Mutating an antibody against a weevil lipocalin-family protein

The target is a lipocalin/cytosolic fatty-acid binding domain-containing protein from Curculionidae: MSKLVGKYTHVRSENLDEYFKAVGVPYIPRKMMCASNPTIDISKSDDGKWTINTSTLFRTSTYTFNLGEEYEENMPGVVIKCTANLSDDKLIIECVSPDNSKVLRVYETTDDGMTITYKHEASGKEAVRHFKRTE

The starting antibody Fv, with its heavy chain (HC) and light chain (LC) each numbered sequentially: VH: EVQLVQSGAEVKKPGSSVKVSCKASGGIFRDYEYSWVRQAPGQGLEWMGVIVPAYGTTNYAQKFQGRVTITADESTSTAYMELSSLRSEDTAVYYCARKAVDPDGDGSVTYWGQGTLVTVSS VL: NFMLTQPHSVSESPGKTVTISCTRSSGDIFWGGVQWYQQRPGSAPTTVIYDGKFRPSGVPDRFSGSIDSSSNSASLTISGLKTEDEADYYCQSEIGFSRFKVFGGGTKLTVL

Computed backbone of the complex, before any changes:
Amino acid sequence: MSKLVGKYTHVRSENLDEYFKAVGVPYIPRKMMCASNPTIDISKSDDGKWTINTSTLFRTSTYTFNLGEEYEENMPGVVIKCTANLSDDKLIIECVSPDNSKVLRVYETTDDGMTITYKHEASGKEAVRHFKRTE
Amino acid sequence: EVQLVQSGAEVKKPGSSVKVSCKASGGIFRDYEYSWVRQAPGQGLEWMGVIVPAYGTTNYAQKFQGRVTITADESTSTAYMELSSLRSEDTAVYYCARKAVDPDGDGSVTYWGQGTLVTVSS
Amino acid sequence: NFMLTQPHSVSESPGKTVTISCTRSSGDIFWGGVQWYQQRPGSAPTTVIYDGKFRPSGVPDRFSGSIDSSSNSASLTISGLKTEDEADYYCQSEIGFSRFKVFGGGTKLTVL
Repeated sequence: MSKLVGKYTHVRSENLDEYFKAVGVPYIPRKMMCASNPTIDISKSDDGKWTINTSTLFRTSTYTFNLGEEYEENMPGVVIKCTANLSDDKLIIECVSPDNSKVLRVYETTDDGMTITYKHEASGKEAVRHFKRTE
Repeated sequence: EVQLVQSGAEVKKPGSSVKVSCKASGGIFRDYEYSWVRQAPGQGLEWMGVIVPAYGTTNYAQKFQGRVTITADESTSTAYMELSSLRSEDTAVYYCARKAVDPDGDGSVTYWGQGTLVTVSS
Repeated sequence: NFMLTQPHSVSESPGKTVTISCTRSSGDIFWGGVQWYQQRPGSAPTTVIYDGKFRPSGVPDRFSGSIDSSSNSASLTISGLKTEDEADYYCQSEIGFSRFKVFGGGTKLTVL
């Protein structure tokens, strides 16, 4: 059973604005993303599929995937190719944008919650969201 | 002051190539992304592609994939667009345009070069 | 990929208000951002609205922009129309996270 399975609420973020700028997120949605306080629901089905639900006041996204298998994430106006793997108890999702740039999201448990670390390979910019477990 | 100064007008034969330059002043060259946009006579604006010199990345419109190459030379603060296998329908004004890679406030404004007329005739 | 649809032309009298629409065919226009450019005959485009609603320094405050996510559209509004506002206007949006840009077909504004 993965320690990541559970429900989480946002506590704080670090360096999100610089990360989203480097990724190329336009100004208004960038400011909204930086101000959002998402809830995360990570679940695993009987057949081993992972589901991550991310909810804010403005949008909800849900992605279901098998480890090691490419899946698609739908960002507005773009489809991003992603692959998720477990390494050292971290869930690592590598996504490739249409311009062949890579971004990573690293989900890692903490004593009372979880962090998501965001990495933009081309610029070297990183950000972190901190979450508290609620279940 | 932001200025983008493009190379002069060119007359080309079908099947040849053209390389247009865009020299930038104001700010640090690698802080910006550079797009190329063309406008055929009496027509609208058509995006061709972008380069982000700081990241070494390019993205091209599908229509031009395989014929367009966009490059940058940081030492001369110049962006380039080369279009190969020219046809008469490539006759257009070619613009370079730039905005900050990290767009905040004034950096979010796109600034345009004066345009370069490329005429393709037999 | 998506399209941005603008009216081909609009006209209005000096002193009145005009609104130019820009509708995105797929993907949320909010995430792609919106720029508005003015192009007078024989000239390069200039930015009149960036990031949906902001004016560059030097652009009169009678120019304003908005985004409506429910209709997946953006609008450029010009109040107190002047004859010098007669130009072609283009909206632009991006495929988010890729810096891939799409222009609308352009709108010819006539001030009668």

Every structure and outcome here is a model's prediction, and none comes from an experiment.

1. With HC valine 52 to isoleucine, in CDR-H2, the antibody is predicted to bind the target more avidly. Neither side chain keeps a steady contact with the target, but nearby HC Tyr55 gains a hydrogen bond to the backbone of target Ala22. The slightly larger isoleucine may act indirectly, by adjusting how the loop sits. This variant becomes the parent.

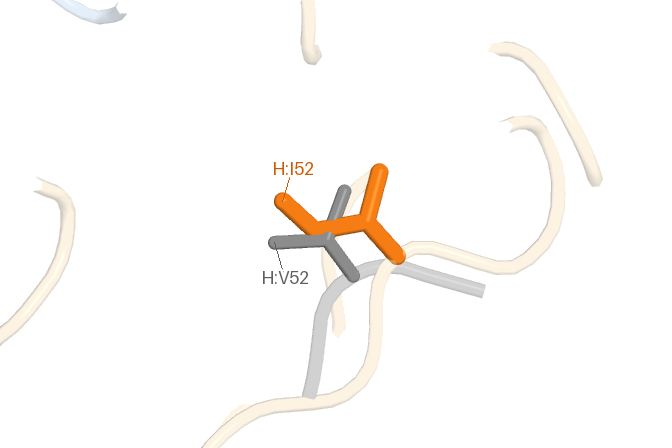
HC valine 52 to isoleucine, with the old side chain gray and the new one orange; target residues, otherwise blue, are too distant to be drawn. Only one of the repeated predictions is pictured each time, with dashes for its possible hydrogen bonds; the description keeps to bonds found in a majority of the models.

2. The HC proline 103 to alanine mutation, in CDR-H3, is expected to leave the antibody better able to bind. The backbone hydrogen bond from this position to target Arg30 goes, and alanine makes no lasting contact. HC Asp104 now packs against target Tyr27 but loses its salt bridge to target Lys21, while LC Ile95 leaves target Val78. These contacts do not readily explain the gain, though removing proline's ring may let the loop settle more comfortably. The mutation is carried forward.

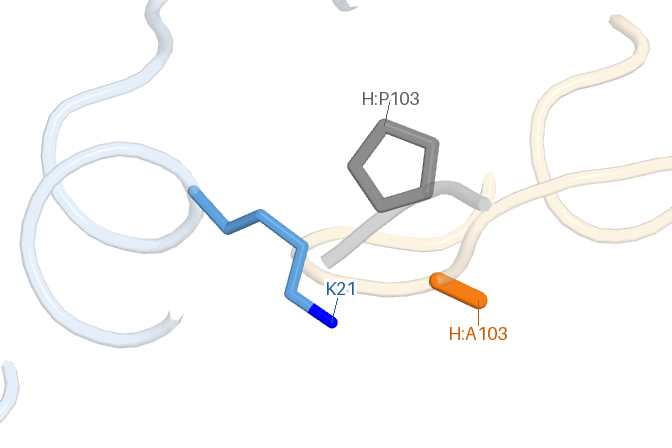
HC proline 103 to alanine, shown with target Lys21.

3. The modelled outcome of LC phenylalanine 100 to aspartate, in CDR-L3, is a complex about as stable as before. Phenylalanine rests against target Asp99, and its replacement puts a negative charge beside that acidic residue. One might expect repulsion to exact a price, so perhaps water screens the charges here. The parent keeps its phenylalanine.

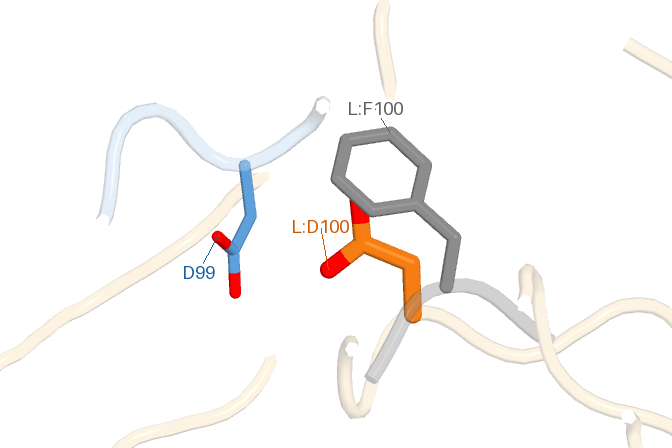
LC phenylalanine 100 to aspartate, shown with target Asp99.

4. The LC phenylalanine 54 to methionine variant looks, in the prediction, like a worse binder than the parent. This CDR-L2 phenylalanine lies against target Tyr27, whereas methionine finds no stable contact. A flexible side chain is probably a poor substitute for a flat ring against tyrosine, even though both are hydrophobic. The mutation is dropped.

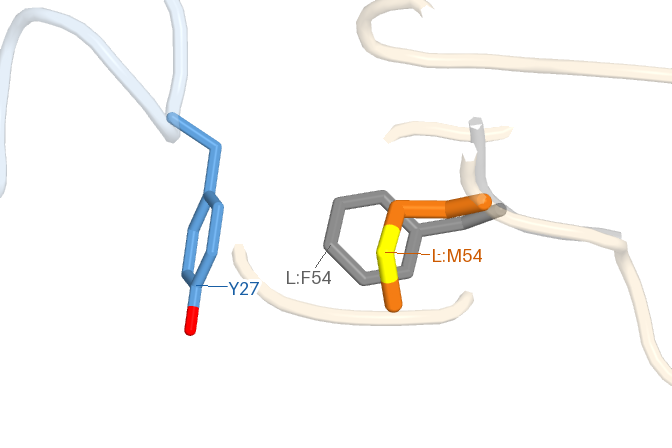
LC phenylalanine 54 to methionine, shown with target Tyr27.

5. With HC alanine 54 to tryptophan, in CDR-H2, the antibody is expected to bind much as before. Alanine only grazes target Ala122, and tryptophan packs against target Ser123. There is evidently room for a large ring, but a small polar serine may offer it little hydrophobic surface to bury. The parent is unchanged.

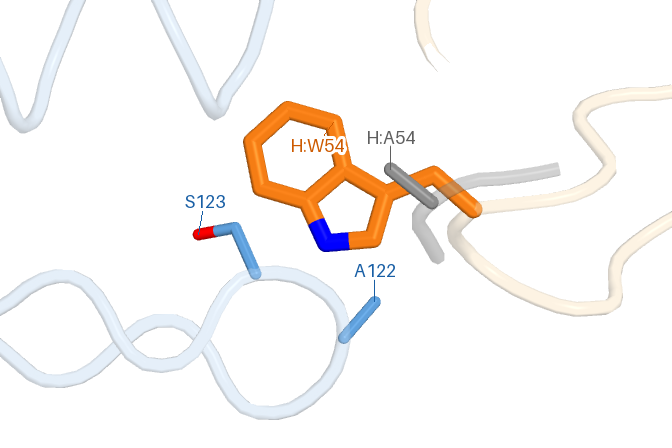
HC alanine 54 to tryptophan, shown with target Ala122 and Ser123.

6. The HC aspartate 104 to valine mutation, in CDR-H3, is predicted to leave the antibody far less able to bind. Aspartate forms a salt bridge with target Arg30 and leans on target Tyr27, although it also sits near the like charge of target Asp17. Valine cannot pair with arginine and hardly reaches the tyrosine. Over in CDR-H2, HC Tyr55 loses its packing against target His120 and Ala122, along with its hydrogen bond to the latter's backbone. This suggests that the aspartate helps position the heavy chain beyond its own loop, and the parent retains it.

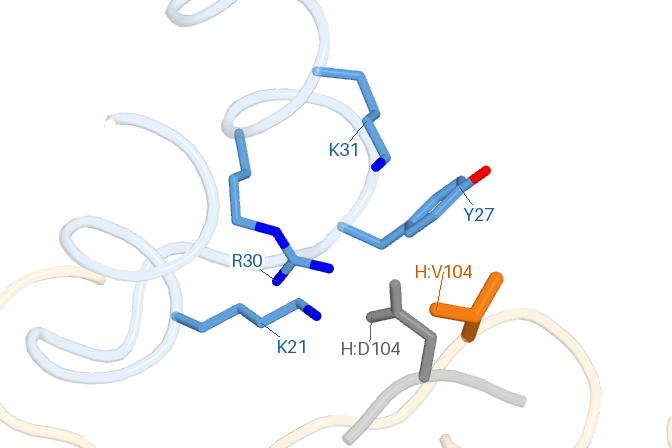
HC aspartate 104 to valine, shown with target Lys21, Tyr27, Arg30 and Lys31.

7. The computed outcome of LC phenylalanine 54 to tryptophan is a less stable complex. Tryptophan only brushes target Tyr27, where phenylalanine packs against it, and renewed contact between LC Ile95 and target Val78 does not make up the difference. Being aromatic seems insufficient here, with the size and shape of the ring likely mattering too. Phenylalanine stays.

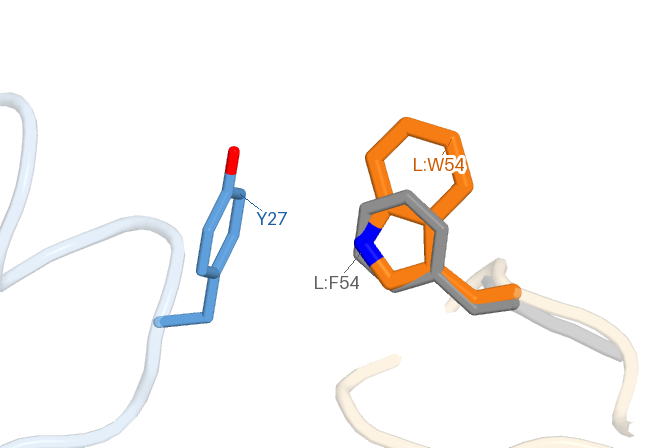
LC phenylalanine 54 to tryptophan, shown with target Tyr27.

8. The LC glycine 27 to serine variant is modelled as neither a better nor a worse binder than the parent. Either residue at this CDR-L1 position makes only glancing contact with target Gly77. The small polar side chain appears to add nothing at the rim of the interface, and it is not carried forward.

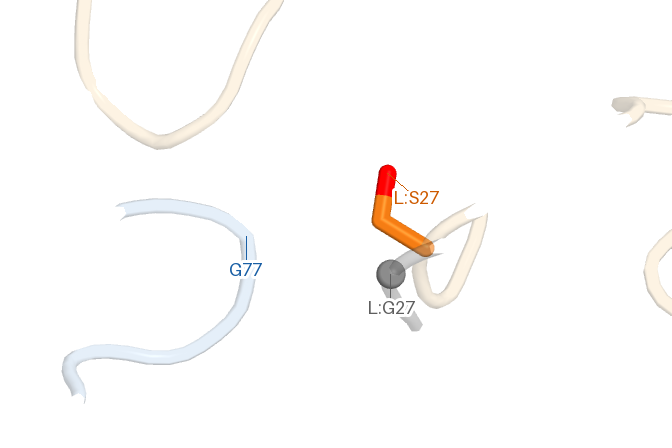
LC glycine 27 to serine, shown with target Gly77.

9. With HC asparagine 59 to valine and LC phenylalanine 100 to isoleucine together, the antibody is predicted to bind more tightly. In CDR-H2, valine packs against target Asp99, which asparagine scarcely touches. In CDR-L3, isoleucine keeps the contact with target Asp99 and adds target Pro98. Nearby, LC Ile95 gains packing with target Val78, and LC Phe97 with target Met33 and Val78, although HC Tyr55 loses its hydrogen bond to target Ala22. The compact, branched side chains may let CDR-L3 seat more snugly, but neither mutation can be credited alone. Both enter the new parent.

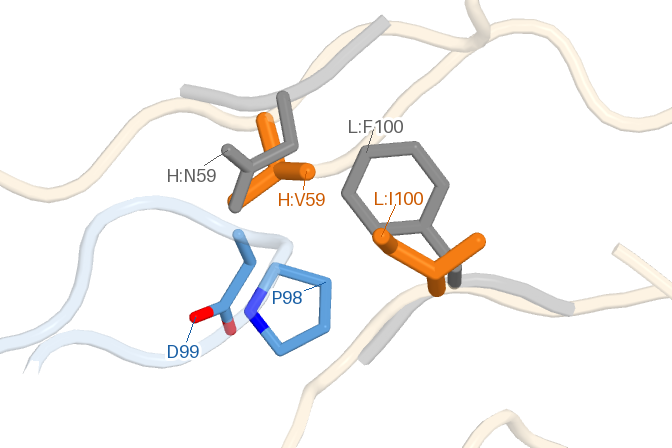
LC phenylalanine 100 to isoleucine and HC asparagine 59 to valine, shown with target Pro98 and Asp99.

10. The LC phenylalanine 54 to valine mutation is expected to leave the antibody less able to bind. Valine, probably too short to reach target Tyr27, holds no consistent contact. Methionine, tryptophan and valine all give up the packing against this tyrosine and all fare worse, which points to a specific fit for phenylalanine. The parent stands.

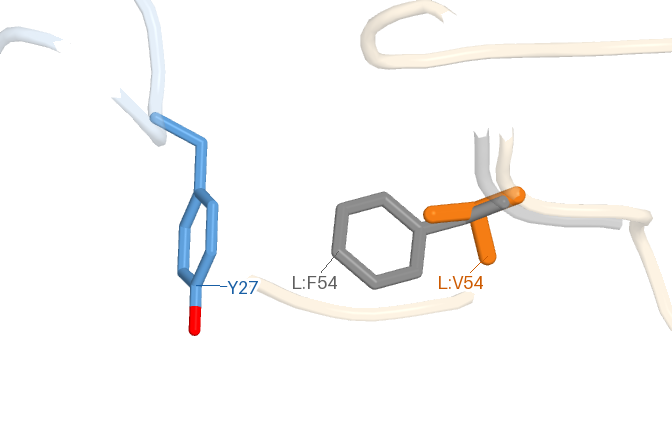
LC phenylalanine 54 to valine, shown with target Tyr27.

11. The predicted outcome of LC aspartate 28 to isoleucine plus LC phenylalanine 97 to aspartate is a greatly destabilized complex. The variant cannot be placed reliably on the target, so its contacts are unknown. In the parent, LC Asp28 in CDR-L1 merely skims target Gly77. LC Phe97 in CDR-L3, by contrast, nestles among target Val23, Val25, Met33, Met75, Val78 and Ile80, and makes a backbone hydrogen bond to target Ser97. Swapping a ring for a charge in that oily pocket is the likelier cause, though the mutations are not tested separately. Neither is kept.

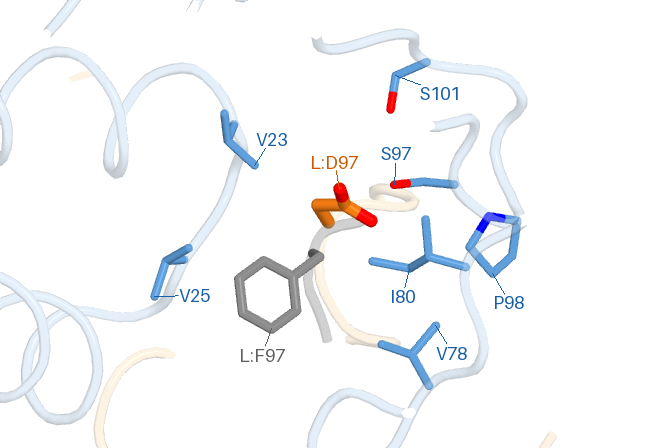
LC phenylalanine 97 to aspartate, with the variant laid onto the parent's pose, among target Val23, Val25, Val78, Ile80, Ser97, Pro98 and Ser101.

12. The variant combining HC alanine 103 to aspartate with LC aspartate 51 to isoleucine looks, as computed, like a far worse binder than the parent. HC Ala103 only grazes target Lys21, while the new aspartate packs against target Tyr27 and forms a salt bridge with target Arg30. In CDR-L2, isoleucine keeps the old contact with target Tyr27 and adds target Ile28. HC Asp102 also gains a salt bridge to target Lys21, and HC Asp104 no longer sits near target Asp17. Against these apparent gains, HC Tyr55 comes away from target His120 and Ala122. The heavy chain may have shifted unfavorably, but the contacts do not clearly explain so large a drop or say which mutation causes it. Both are discarded.

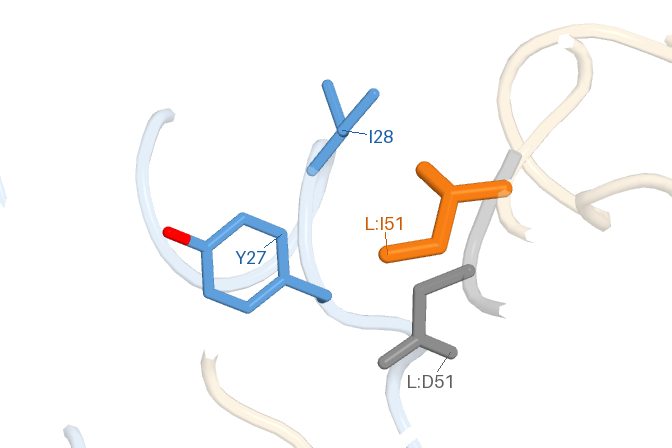
LC aspartate 51 to isoleucine, shown with target Tyr27 and Ile28.

13. With HC aspartate 104 to leucine, the antibody is predicted to bind far less avidly. In the current parent, this aspartate forms salt bridges with target Arg30 and Lys31. Leucine loses them while preserving the packing against target Tyr27, which suggests that the charge is what matters. HC Tyr55 also leaves target His120, LC Trp31 leaves target Met32, and LC Arg99 loses its backbone hydrogen bond to target Asp99. New packing and a salt bridge between HC Asp102 and target Lys21 do not compensate, and the parent is retained.

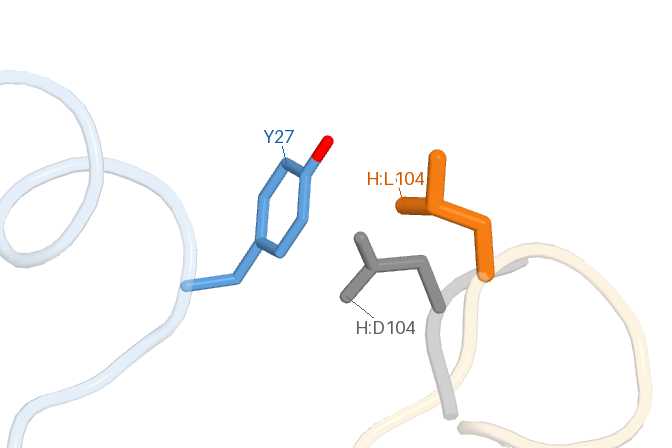
HC aspartate 104 to leucine, with the parent laid onto the variant's pose, shown with target Tyr27.

14. The HC aspartate 104 to alanine mutation is expected to leave the antibody much less able to bind. Alanine forfeits the salt bridges to target Arg30 and Lys31 and hardly meets target Tyr27. HC Tyr55 loses target His120 and Ala122, and LC Asp51 loses target Tyr27. HC Asp102 again pairs with target Lys21, and LC Arg24 gains a hydrogen bond to the backbone of target Gly77, but neither rescues the variant. Small, branched and larger nonpolar replacements all do badly, so the missing carboxylate is the likely common cause. Aspartate stays.

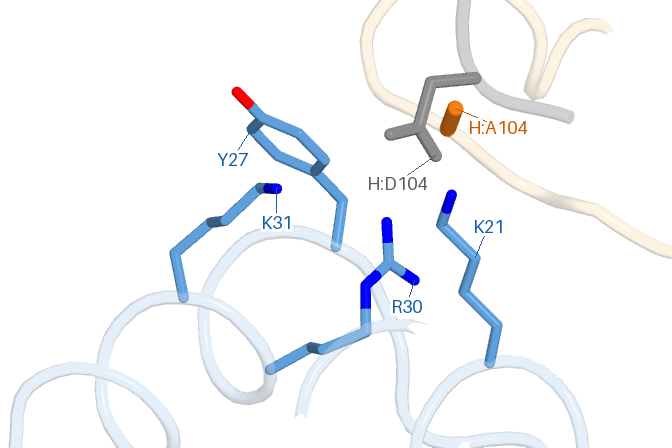
HC aspartate 104 to alanine, shown with target Lys21, Tyr27, Arg30 and Lys31.

The best design overall is variant 9, which carries HC valine 52 to isoleucine, HC asparagine 59 to valine, HC proline 103 to alanine and LC phenylalanine 100 to isoleucine. It is predicted to bind far better than the starting antibody, with a confidently modelled interface.

Its sequence: VH: EVQLVQSGAEVKKPGSSVKVSCKASGGIFRDYEYSWVRQAPGQGLEWMGVIIPAYGTTVYAQKFQGRVTITADESTSTAYMELSSLRSEDTAVYYCARKAVDADGDGSVTYWGQGTLVTVSS VL: NFMLTQPHSVSESPGKTVTISCTRSSGDIFWGGVQWYQQRPGSAPTTVIYDGKFRPSGVPDRFSGSIDSSSNSASLTISGLKTEDEADYYCQSEIGFSRIKVFGGGTKLTVL

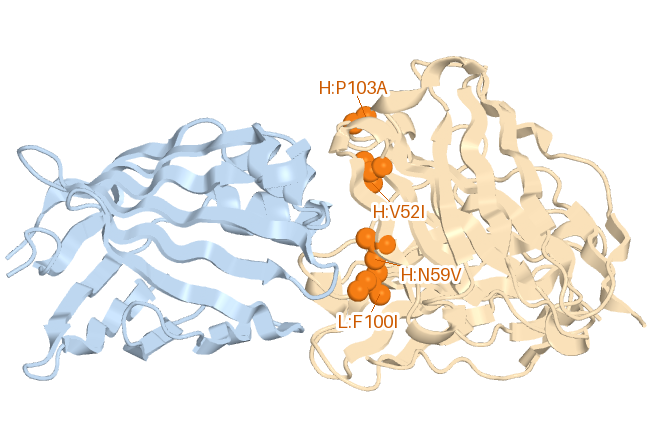
The whole final complex, with the target pale blue, the antibody pale orange and the side chains that differ from the start as orange spheres.

Against this target, the predictions favor a charged anchor alongside well-fitted aromatic rings. The anchor is HC Asp104, paired with target Arg30 and Lys31. LC Phe54 suits target Tyr27 better than any replacement tried, and LC Phe97 fills the hydrophobic pocket around target Val23, Val25, Met75 and Val78. LC Phe30 and Trp31 cover the target helix around Pro29 and Met32, while HC Tyr55 rests on target Ala22, His120, Ala122 and Ser123, though these last rings are never mutated.

Around that core, the predictions favor modest hydrophobic side chains: isoleucine at HC 52, alanine at HC 103, and the combination of HC Val59 and LC Ile100 beside target Asp99. They argue against nonpolar residues at HC 104, reshaping LC Phe54, combining HC Asp103 with LC Ile51 and, probably, placing a charge at LC 97. New contacts alone are a poor guide, especially when HC Tyr55 loses its seat on target His120 in exchange.